Changing a nanobody against a heat-shock protein, variant by variant

The target is a heat-shock protein from the NPAAA clade, possibly just one domain of it. The binding site is mostly helical and runs onto the chain's final loop, mixing hydrophobic side chains with polar and charged ones. The binder is a nanobody of 113 residues, numbered sequentially rather than by an antibody scheme. All structures and binding effects described here are computed, not measured.

Target sequence: MIREAENYRIEDEKFLRKANVMNALDLCVYKMKNALKNKEVKVKLSSKEKDRIDREITKATDLLDSAQQREIDVLENHLKELESSIFQQIIGRYV

Starting nanobody: QVQLQESGGGLVQPGGSLRLSCAASGTLSFAFLVGWYRQAPGKERELVASISGSGSTKYAESVEGRFTISRDNVKNTLYLQMNSLKPEDTAMYYCRDFLFDSWGQGTQVTVSS

Here is the predicted structure of the unmutated complex.
């Protein structure tokens, strides 16, 4: 009984952690799409930056579509990559 | 959602130092990119410094070498250490959570003799 309760708690924690990462990735996709659609932001982006954002939208969308088959670490690592490559380097500079 | 509150601003002479703090409260800790922005009168709000969940930092050229961003995950607090302050650093300073697009209310920094 104690081991079953511990296993149940561990599974709940893993479920919530994965759901949070998937939600964060979905929000990132939304923001990247908005950066390409919002005229005030879009005009500040270089052609190279727009291409990079478009590729990252595709990558993140593919990861979300297959998220059930993915380990949570794969999703978390991609979120960290988006932080450093898109948000920190591009989107955050232009508000 | 996360709620952010800045503190530590004030009046300081050129060459002086200030340390800004941003306390996070609400449902989530700082797990994603967070940063400091500033807005001087008549100018657009600009990114000053950012730090990722893993600790990677980036700075605007105008502040690099003088400002240091850091985070305390235990206290859920973001810091900006500002050294060698110049009159051009005078602005309202805001912290931002990039995931939820949450902003604090700002803390005024005034660098003047």
């Amino acid at each position: 009984m104690i081991r079953e309760a511990e296993n149940y708690r561990i599974e709940d924690e893993k479920f919530l952690r994965k759901a949070n990462v998937m939600n964060a990735l979905d929000l990132c996709v939304y923001k990247m799409k908005n950066a390409l659609k919002n005229k005030e932001v879009k005009v500040k982006l270089s052609s190279k930056e727009k291409d990079r954002i478009d590729r990252e939208i595709t990558k993140a969308t593919d990861l979300l579509d297959s998220a059930q088959q993915r380990e949570i670490d794969v999703l978390e690592n991609h979120l960290k990559e988006l932080e450093s490559s898109i948000f920190q380097q591009i989107i955050g500079r232009y508000v | 959602q996360v709620q952010l509150q800045e503190s530590g601003g004030g009046l300081v002479q050129p060459g002086g130092s200030l340390r800004l703090s941003c306390a996070a409260s609400g449902t989530l800790s700082f797990a994603f990119l967070v940063g400091w922005y500033r807005q001087a009168p008549g100018k657009e709000r600009e990114l000053v410094a950012s730090i990722s969940g893993s600790g990677s930092t980036k700075y605007a050229e105008s502040v690099e070498g003088r400002f240091t961003i850091s985070r305390d995950n235990v206290k859920n607090t973001l810091y900006l250490q500002m050294n060698s302050l110049k009159p051009e650093d005078t602005a309202m300073y805001y912290c931002r959570d990039f995931l939820f697009d949450s902003w604090g209310q700002g803390t005024q920094v005034t660098v003047s003799s």

In the starting model, the nanobody's CDR1 loop lies against target C28, L79, E83 and F87. CDR2 meets target E83 and Q88, CDR3 reaches target A24, L27, K31 and G92, and framework residues touch the target's tail. Below, target residues are always labelled as such, and all others belong to the nanobody. Each variant is made from the best design so far and compared with it.

Variant 1. F32Y in CDR1 and F98H in CDR3 are together predicted to diminish binding. Before the changes, F32 rests against target C28, L79, E83 and F87, and F98 lies on target G92. The variant has no reliable pose, so its contacts are unknown. Both changes make a nonpolar ring more polar, which may be costly where the ring is shielded from water, but this pair cannot show which matters. Neither is kept.

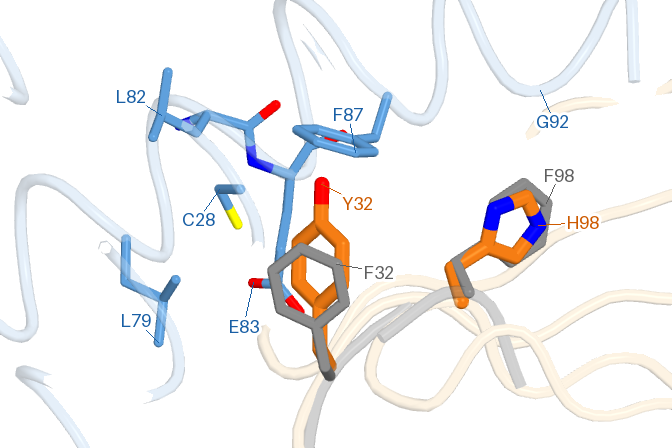
F32Y and F98H overlaid on the earlier pose near target C28, L79, E83, F87 and G92, with old side chains gray, new ones orange and target residues blue. Dashes in these pictures mark polar contacts in a single prediction; only those that persist from model to model count as bonds in the text.

Variant 2. With F32Y alone, computed binding goes down. Again the model cannot place the nanobody with confidence, so this change is enough to do harm without F98H. Tyrosine adds only a hydroxyl, but that group needs room and a hydrogen-bond partner. The largely hydrophobic patch around target C28, L79 and F87 probably favors the plain phenyl ring. F32 stays.

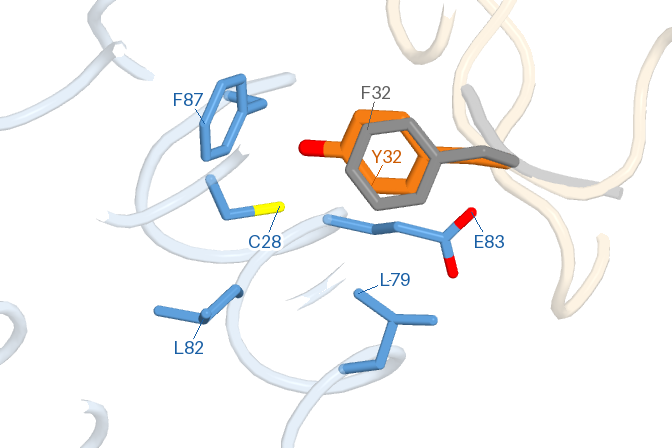
F32Y overlaid on the earlier pose, beside target C28, L79, L82, E83 and F87.

Variant 3. The CDR3 pair F98Q and D101Q is predicted to be harmful. It removes the ring lying on target G92 and the negative charge that forms a salt bridge with target K31. Glutamine offers neither a broad nonpolar face nor a charge, so either loss could explain why no dependable pose emerges. The starting design remains the best so far.

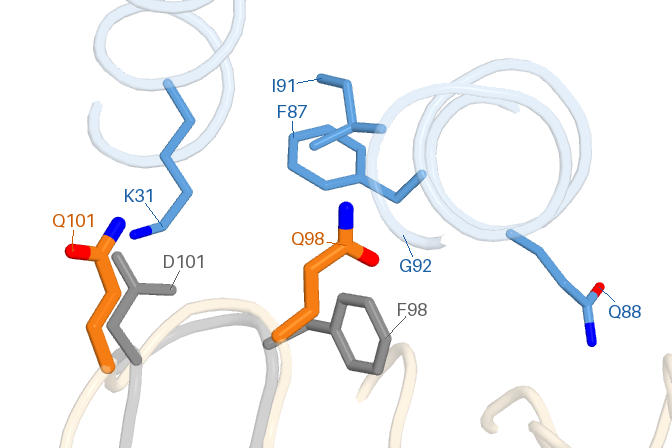
F98Q and D101Q overlaid on the earlier pose, with target K31, F87, Q88, I91 and G92.

Variant 4. F98Y and F100Y, both in CDR3, are predicted to boost binding. Y98 lies on target G92 and Y100 on target L27, just as the phenylalanines did. Tyrosine preserves the aromatic face, and its hydroxyl may be comfortable here if it can reach water. The unchanged contacts do not explain the gain, and neither change can take the credit alone. Both are carried forward.

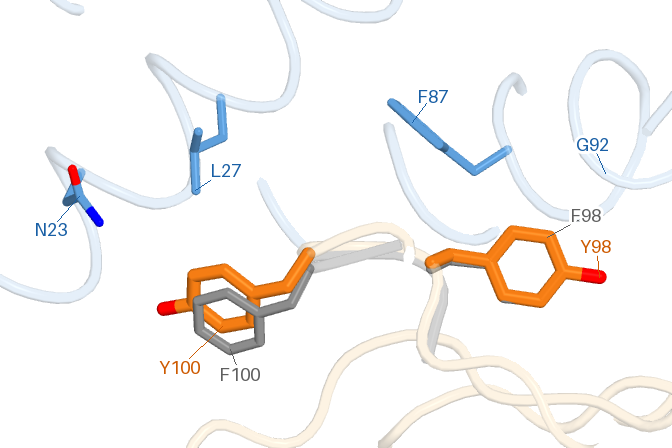
F98Y and F100Y, with target N23, L27, F87 and G92.

Variant 5. Computed binding goes up with A31P in CDR1 and S50N in CDR2. P31 only grazes target E83, as the alanine did, and N50 keeps the serine's hydrogen bond to target Q88. Proline may stiffen the loop just before F32, while asparagine's amide can both donate and accept hydrogen bonds, a good match for a glutamine. Either could help, though the contacts do not settle it. The gain comes even though R96 now sits near target K31, another positive charge. This becomes the best design so far.

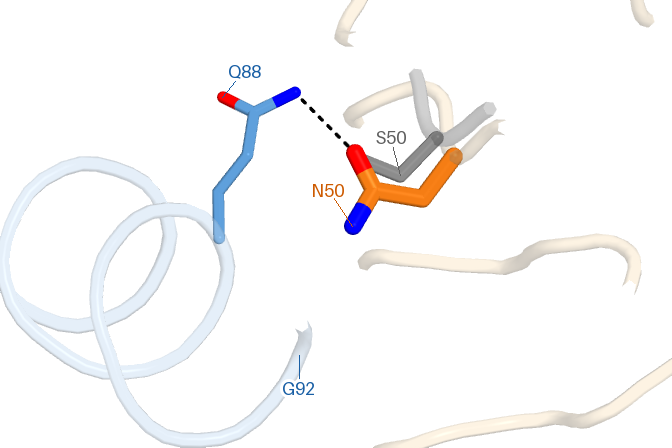
S50N, with target Q88 and G92.

Variant 6. Combining F32M in CDR1 with I51R in CDR2 is predicted to diminish binding sharply. The ring against target C28, L79, E83 and F87 becomes a flexible chain, and I51, which hardly contacts target Q88, becomes long and charged. No trustworthy pose results. Methionine may fill the patch less well, and because this isoleucine usually points into a nanobody's core, arginine could also disturb the fold. Both changes are dropped.

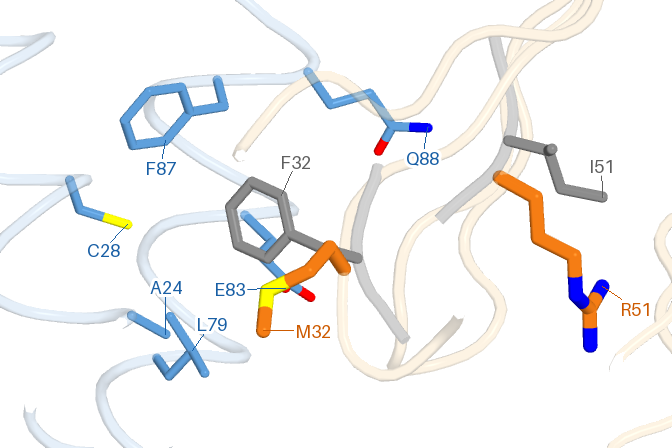
F32M and I51R, with target A24, C28, L79, E83, F87 and Q88.

Variant 7. F32V in CDR1 with L99M in CDR3 sends computed binding far down. F32 and L99 cover neighboring hydrophobic surface, with the leucine against target A24 and L27, and the variant has no reliable placement. Valine is probably too short to span the patch that phenylalanine covers, so hydrophobicity alone may not suffice at position 32. The share due to L99M is unknown, and neither change is kept.

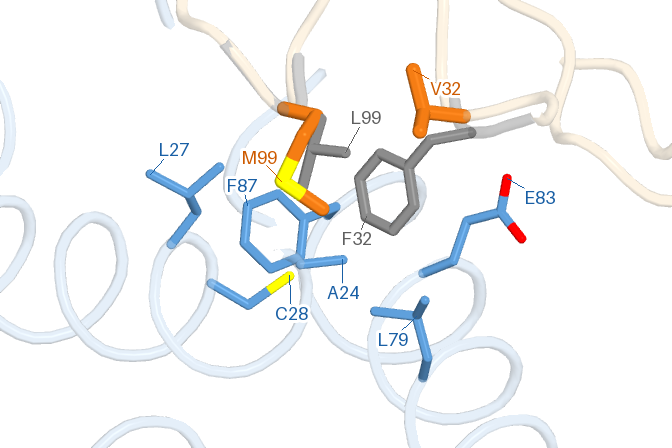
F32V and L99M overlaid on the earlier pose, near target A24, L27, C28, L79, E83 and F87.

Variant 8. S56Y in CDR2, paired with L99M, is predicted to be very harmful. S56 hydrogen-bonds to target Q88 through its backbone, which tyrosine could do in principle, but the bulky ring may crowd the loop. Methionine may also fit target A24 and L27 less snugly than the branched leucine. The pose is too uncertain to check either idea. L99M has now appeared in two large losses, but never alone, so it is only a suspect. Both changes are discarded.

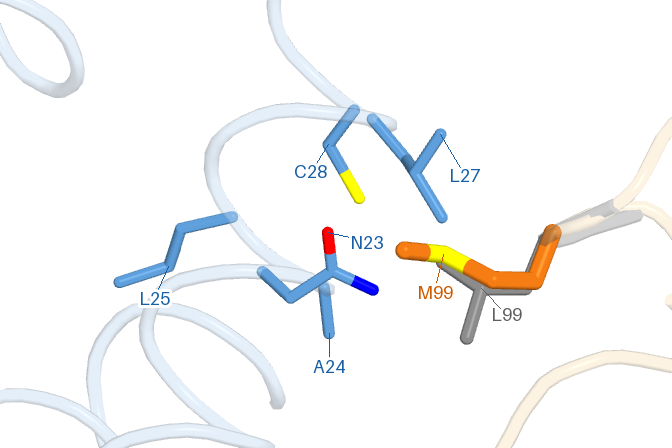
L99M overlaid on the earlier pose, with target N23, A24, L25, L27 and C28.

Variant 9. For the CDR1 changes F30L and L33T, computed binding drops steeply. Beforehand, F30 touches target V21 and L79, while L33 lies against target E83, F87 and Q88 and makes a backbone hydrogen bond to target E83. The variant docks differently, with L30 against target Q69 and R70, and T33 touching target T58 and hydrogen-bonding to target D62. Losing nonpolar surface at two positions may weaken the loop's hold on the original site. New hydrogen bonds do not by themselves make a better design, and this one is set aside.

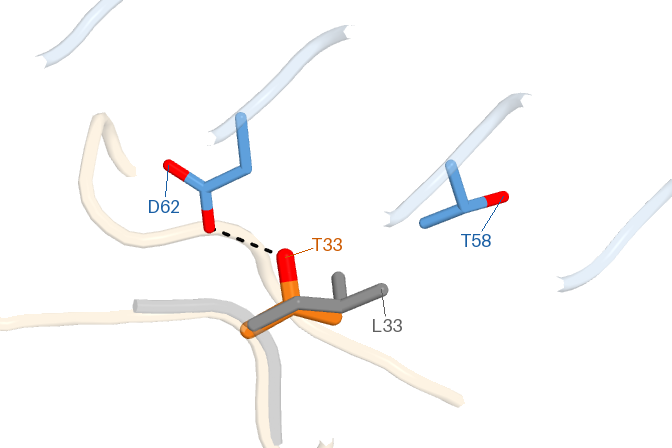
L33T beside target T58 and D62, with the old binder overlaid on the new pose.

Variant 10. F32S in CDR1 and S52T in CDR2 are predicted to diminish binding. S32 loses target C28, L79 and F87 and only brushes target E83. Meanwhile T52 reaches target S84 and Q88 as well as the target E83 that serine touched, and S56 gains a hydrogen bond to target Q88. The likeliest reading is that these additions cannot pay for the missing ring, although the effect of S52T alone is unknown. Neither change goes forward.

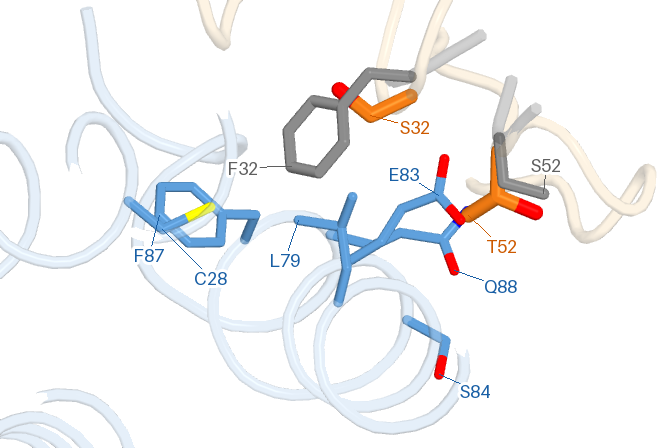
F32S and S52T, with target C28, L79, E83, S84, F87 and Q88.

Variant 11. Computed binding falls a long way with F30V in CDR1 and S52L in CDR2. The model finds no convincing pose. Valine may not reach target V21 and L79 as the ring does, and leucine puts a larger, nonpolar group where serine sits against the charged target E83. Either could be responsible, and the best design so far is unchanged.

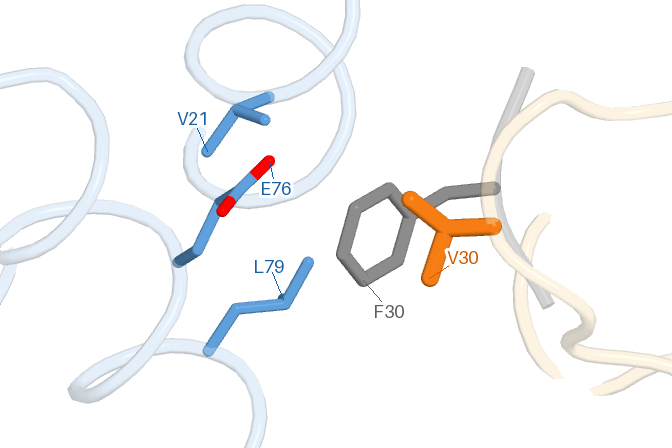
F30V overlaid on the earlier pose, near target V21, E76 and L79.

Variant 12. The single CDR1 change L33V is predicted to be helpful. Valine keeps the backbone hydrogen bond to target E83 and still touches target E83 and Q88, but gives up target F87, which Y98 now contacts. N50 adds a hydrogen bond to the backbone of target Q88. One pairing of like charges, R96 with target K31, disappears, while another, K58 with target R93, appears. The shorter side chain seems to let its neighbors settle closer to the target while staying nonpolar itself. V33 is carried forward.

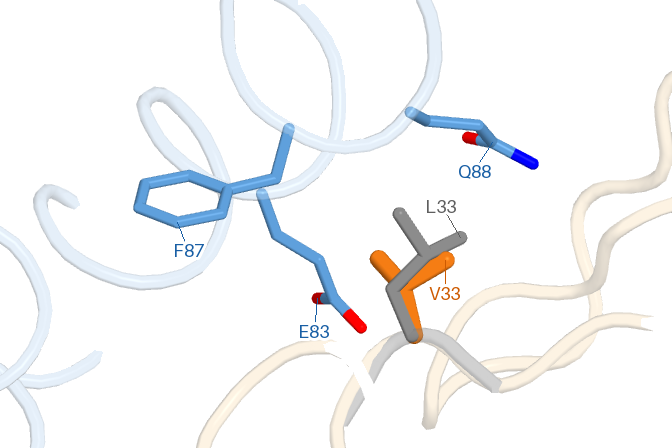
L33V, with target E83, F87 and Q88.

Variant 13. V33T is predicted to diminish binding greatly. Threonine has nearly valine's shape, with a hydroxyl in place of one methyl, and could make the same backbone bond to target E83. Yet the nanobody no longer has a dependable pose. This points to polarity: the space against target E83 and Q88 seems to need a nonpolar side chain despite those polar neighbors. That also fits variant 9, which carried T33. Valine stays.

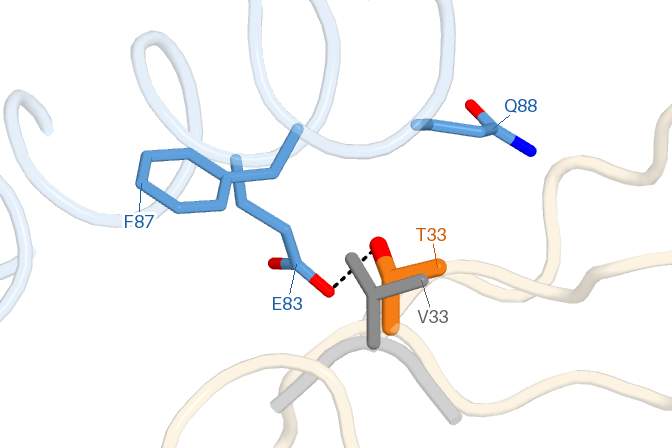
V33T, with target E83, F87 and Q88.

Variant 14. I51L and S52G in CDR2 bring a large fall in computed binding. I51 has only a glancing contact with target Q88, S52 sits against target E83, and the variant cannot be placed reliably. Leucine branches differently from isoleucine, while glycine removes a side chain and frees the backbone. Either might unsettle the adjacent G53, whose backbone hydrogen-bonds to target E83. Both changes are left behind.

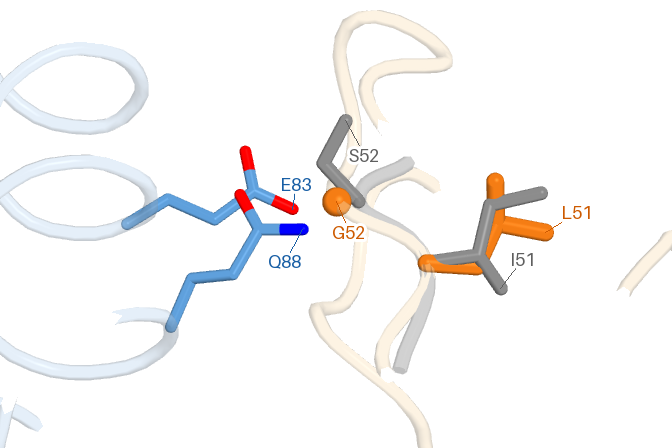
I51L and S52G overlaid on the earlier pose, near target E83 and Q88.

Variant 15. N50F in CDR2 is predicted to be strongly harmful. N50 lies against target Q88 and hydrogen-bonds to both its side chain and its backbone. A phenyl ring can make neither bond and needs more room, which plausibly explains the lack of a credible pose. Serine and asparagine both bond to target Q88, so a small polar residue seems to suit this position. N50 is retained.

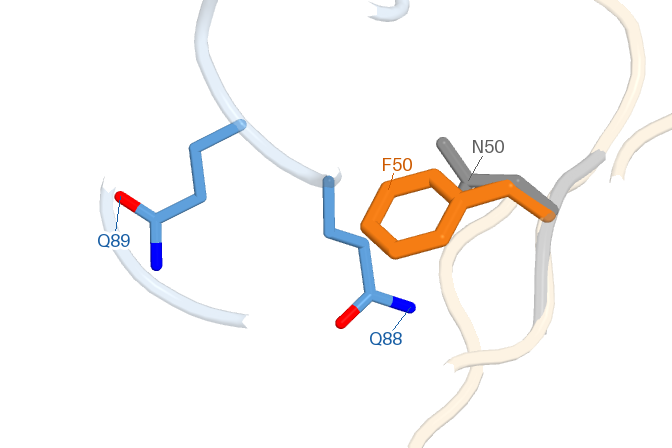
N50F overlaid on the earlier pose, beside target Q88 and Q89.

Variant 16. With S52R in CDR2 and R96A in CDR3, computed binding goes down sharply. Arginine might seem a natural partner for target E83, but it may be too long for the space serine occupies. Alanine also removes the side chain that hydrogen-bonds to the backbone of target Y94. With no reliable pose and two changes at once, the cause stays open. Neither is kept.

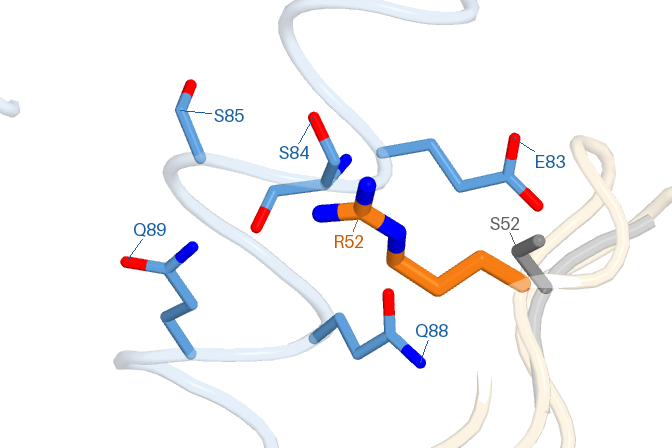
S52R overlaid on the earlier pose, with target E83, S84, S85, Q88 and Q89.

The best design overall is variant 12, which carries A31P, L33V, S50N, F98Y and F100Y. It is predicted to bind far better than the starting nanobody, and its modelled interface is moderately confident.

Final nanobody: QVQLQESGGGLVQPGGSLRLSCAASGTLSFPFVVGWYRQAPGKERELVANISGSGSTKYAESVEGRFTISRDNVKNTLYLQMNSLKPEDTAMYYCRDYLYDSWGQGTQVTVSS

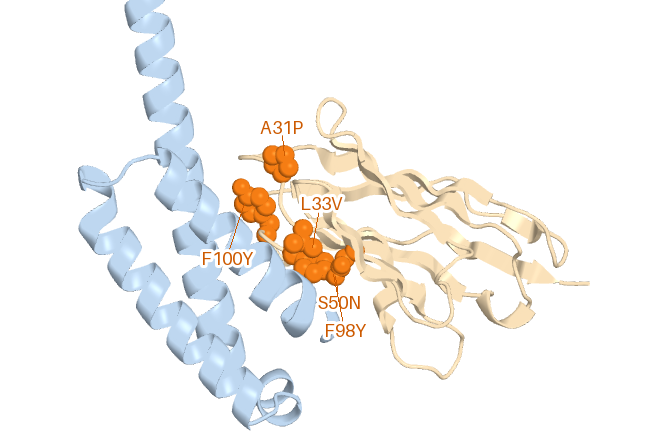
The whole final complex, with the target pale blue, the nanobody pale orange and the side chains that differ from the start as orange spheres.

For this target, the predictions favor hydrophobic cover across the helices, with compact polar residues around target E83 and Q88. The clearest preferences are phenylalanine at 32 against target C28, L79 and F87, a small nonpolar valine at 33, and a hydrogen-bonding residue such as asparagine at 50 facing target Q88.

With less certainty, since these positions only changed in pairs, they favor P31, tyrosines at 98 and 100 over target F87, G92 and L27, and keeping F30 and L99 on the nearby hydrophobic surface. The same holds for I51, the small S52 and S56, R96 at the target's tail and the negative D101 opposite target K31. G53, Y37 and W103 also contribute contacts but are untested.

The predictions argue against replacing the ring at 32, even with tyrosine, against threonine at 33, and against a bulky nonpolar group at 50. More tentatively, they discourage large side chains at 52 and 56, and giving up existing hydrophobic packing in exchange for extra polar contacts.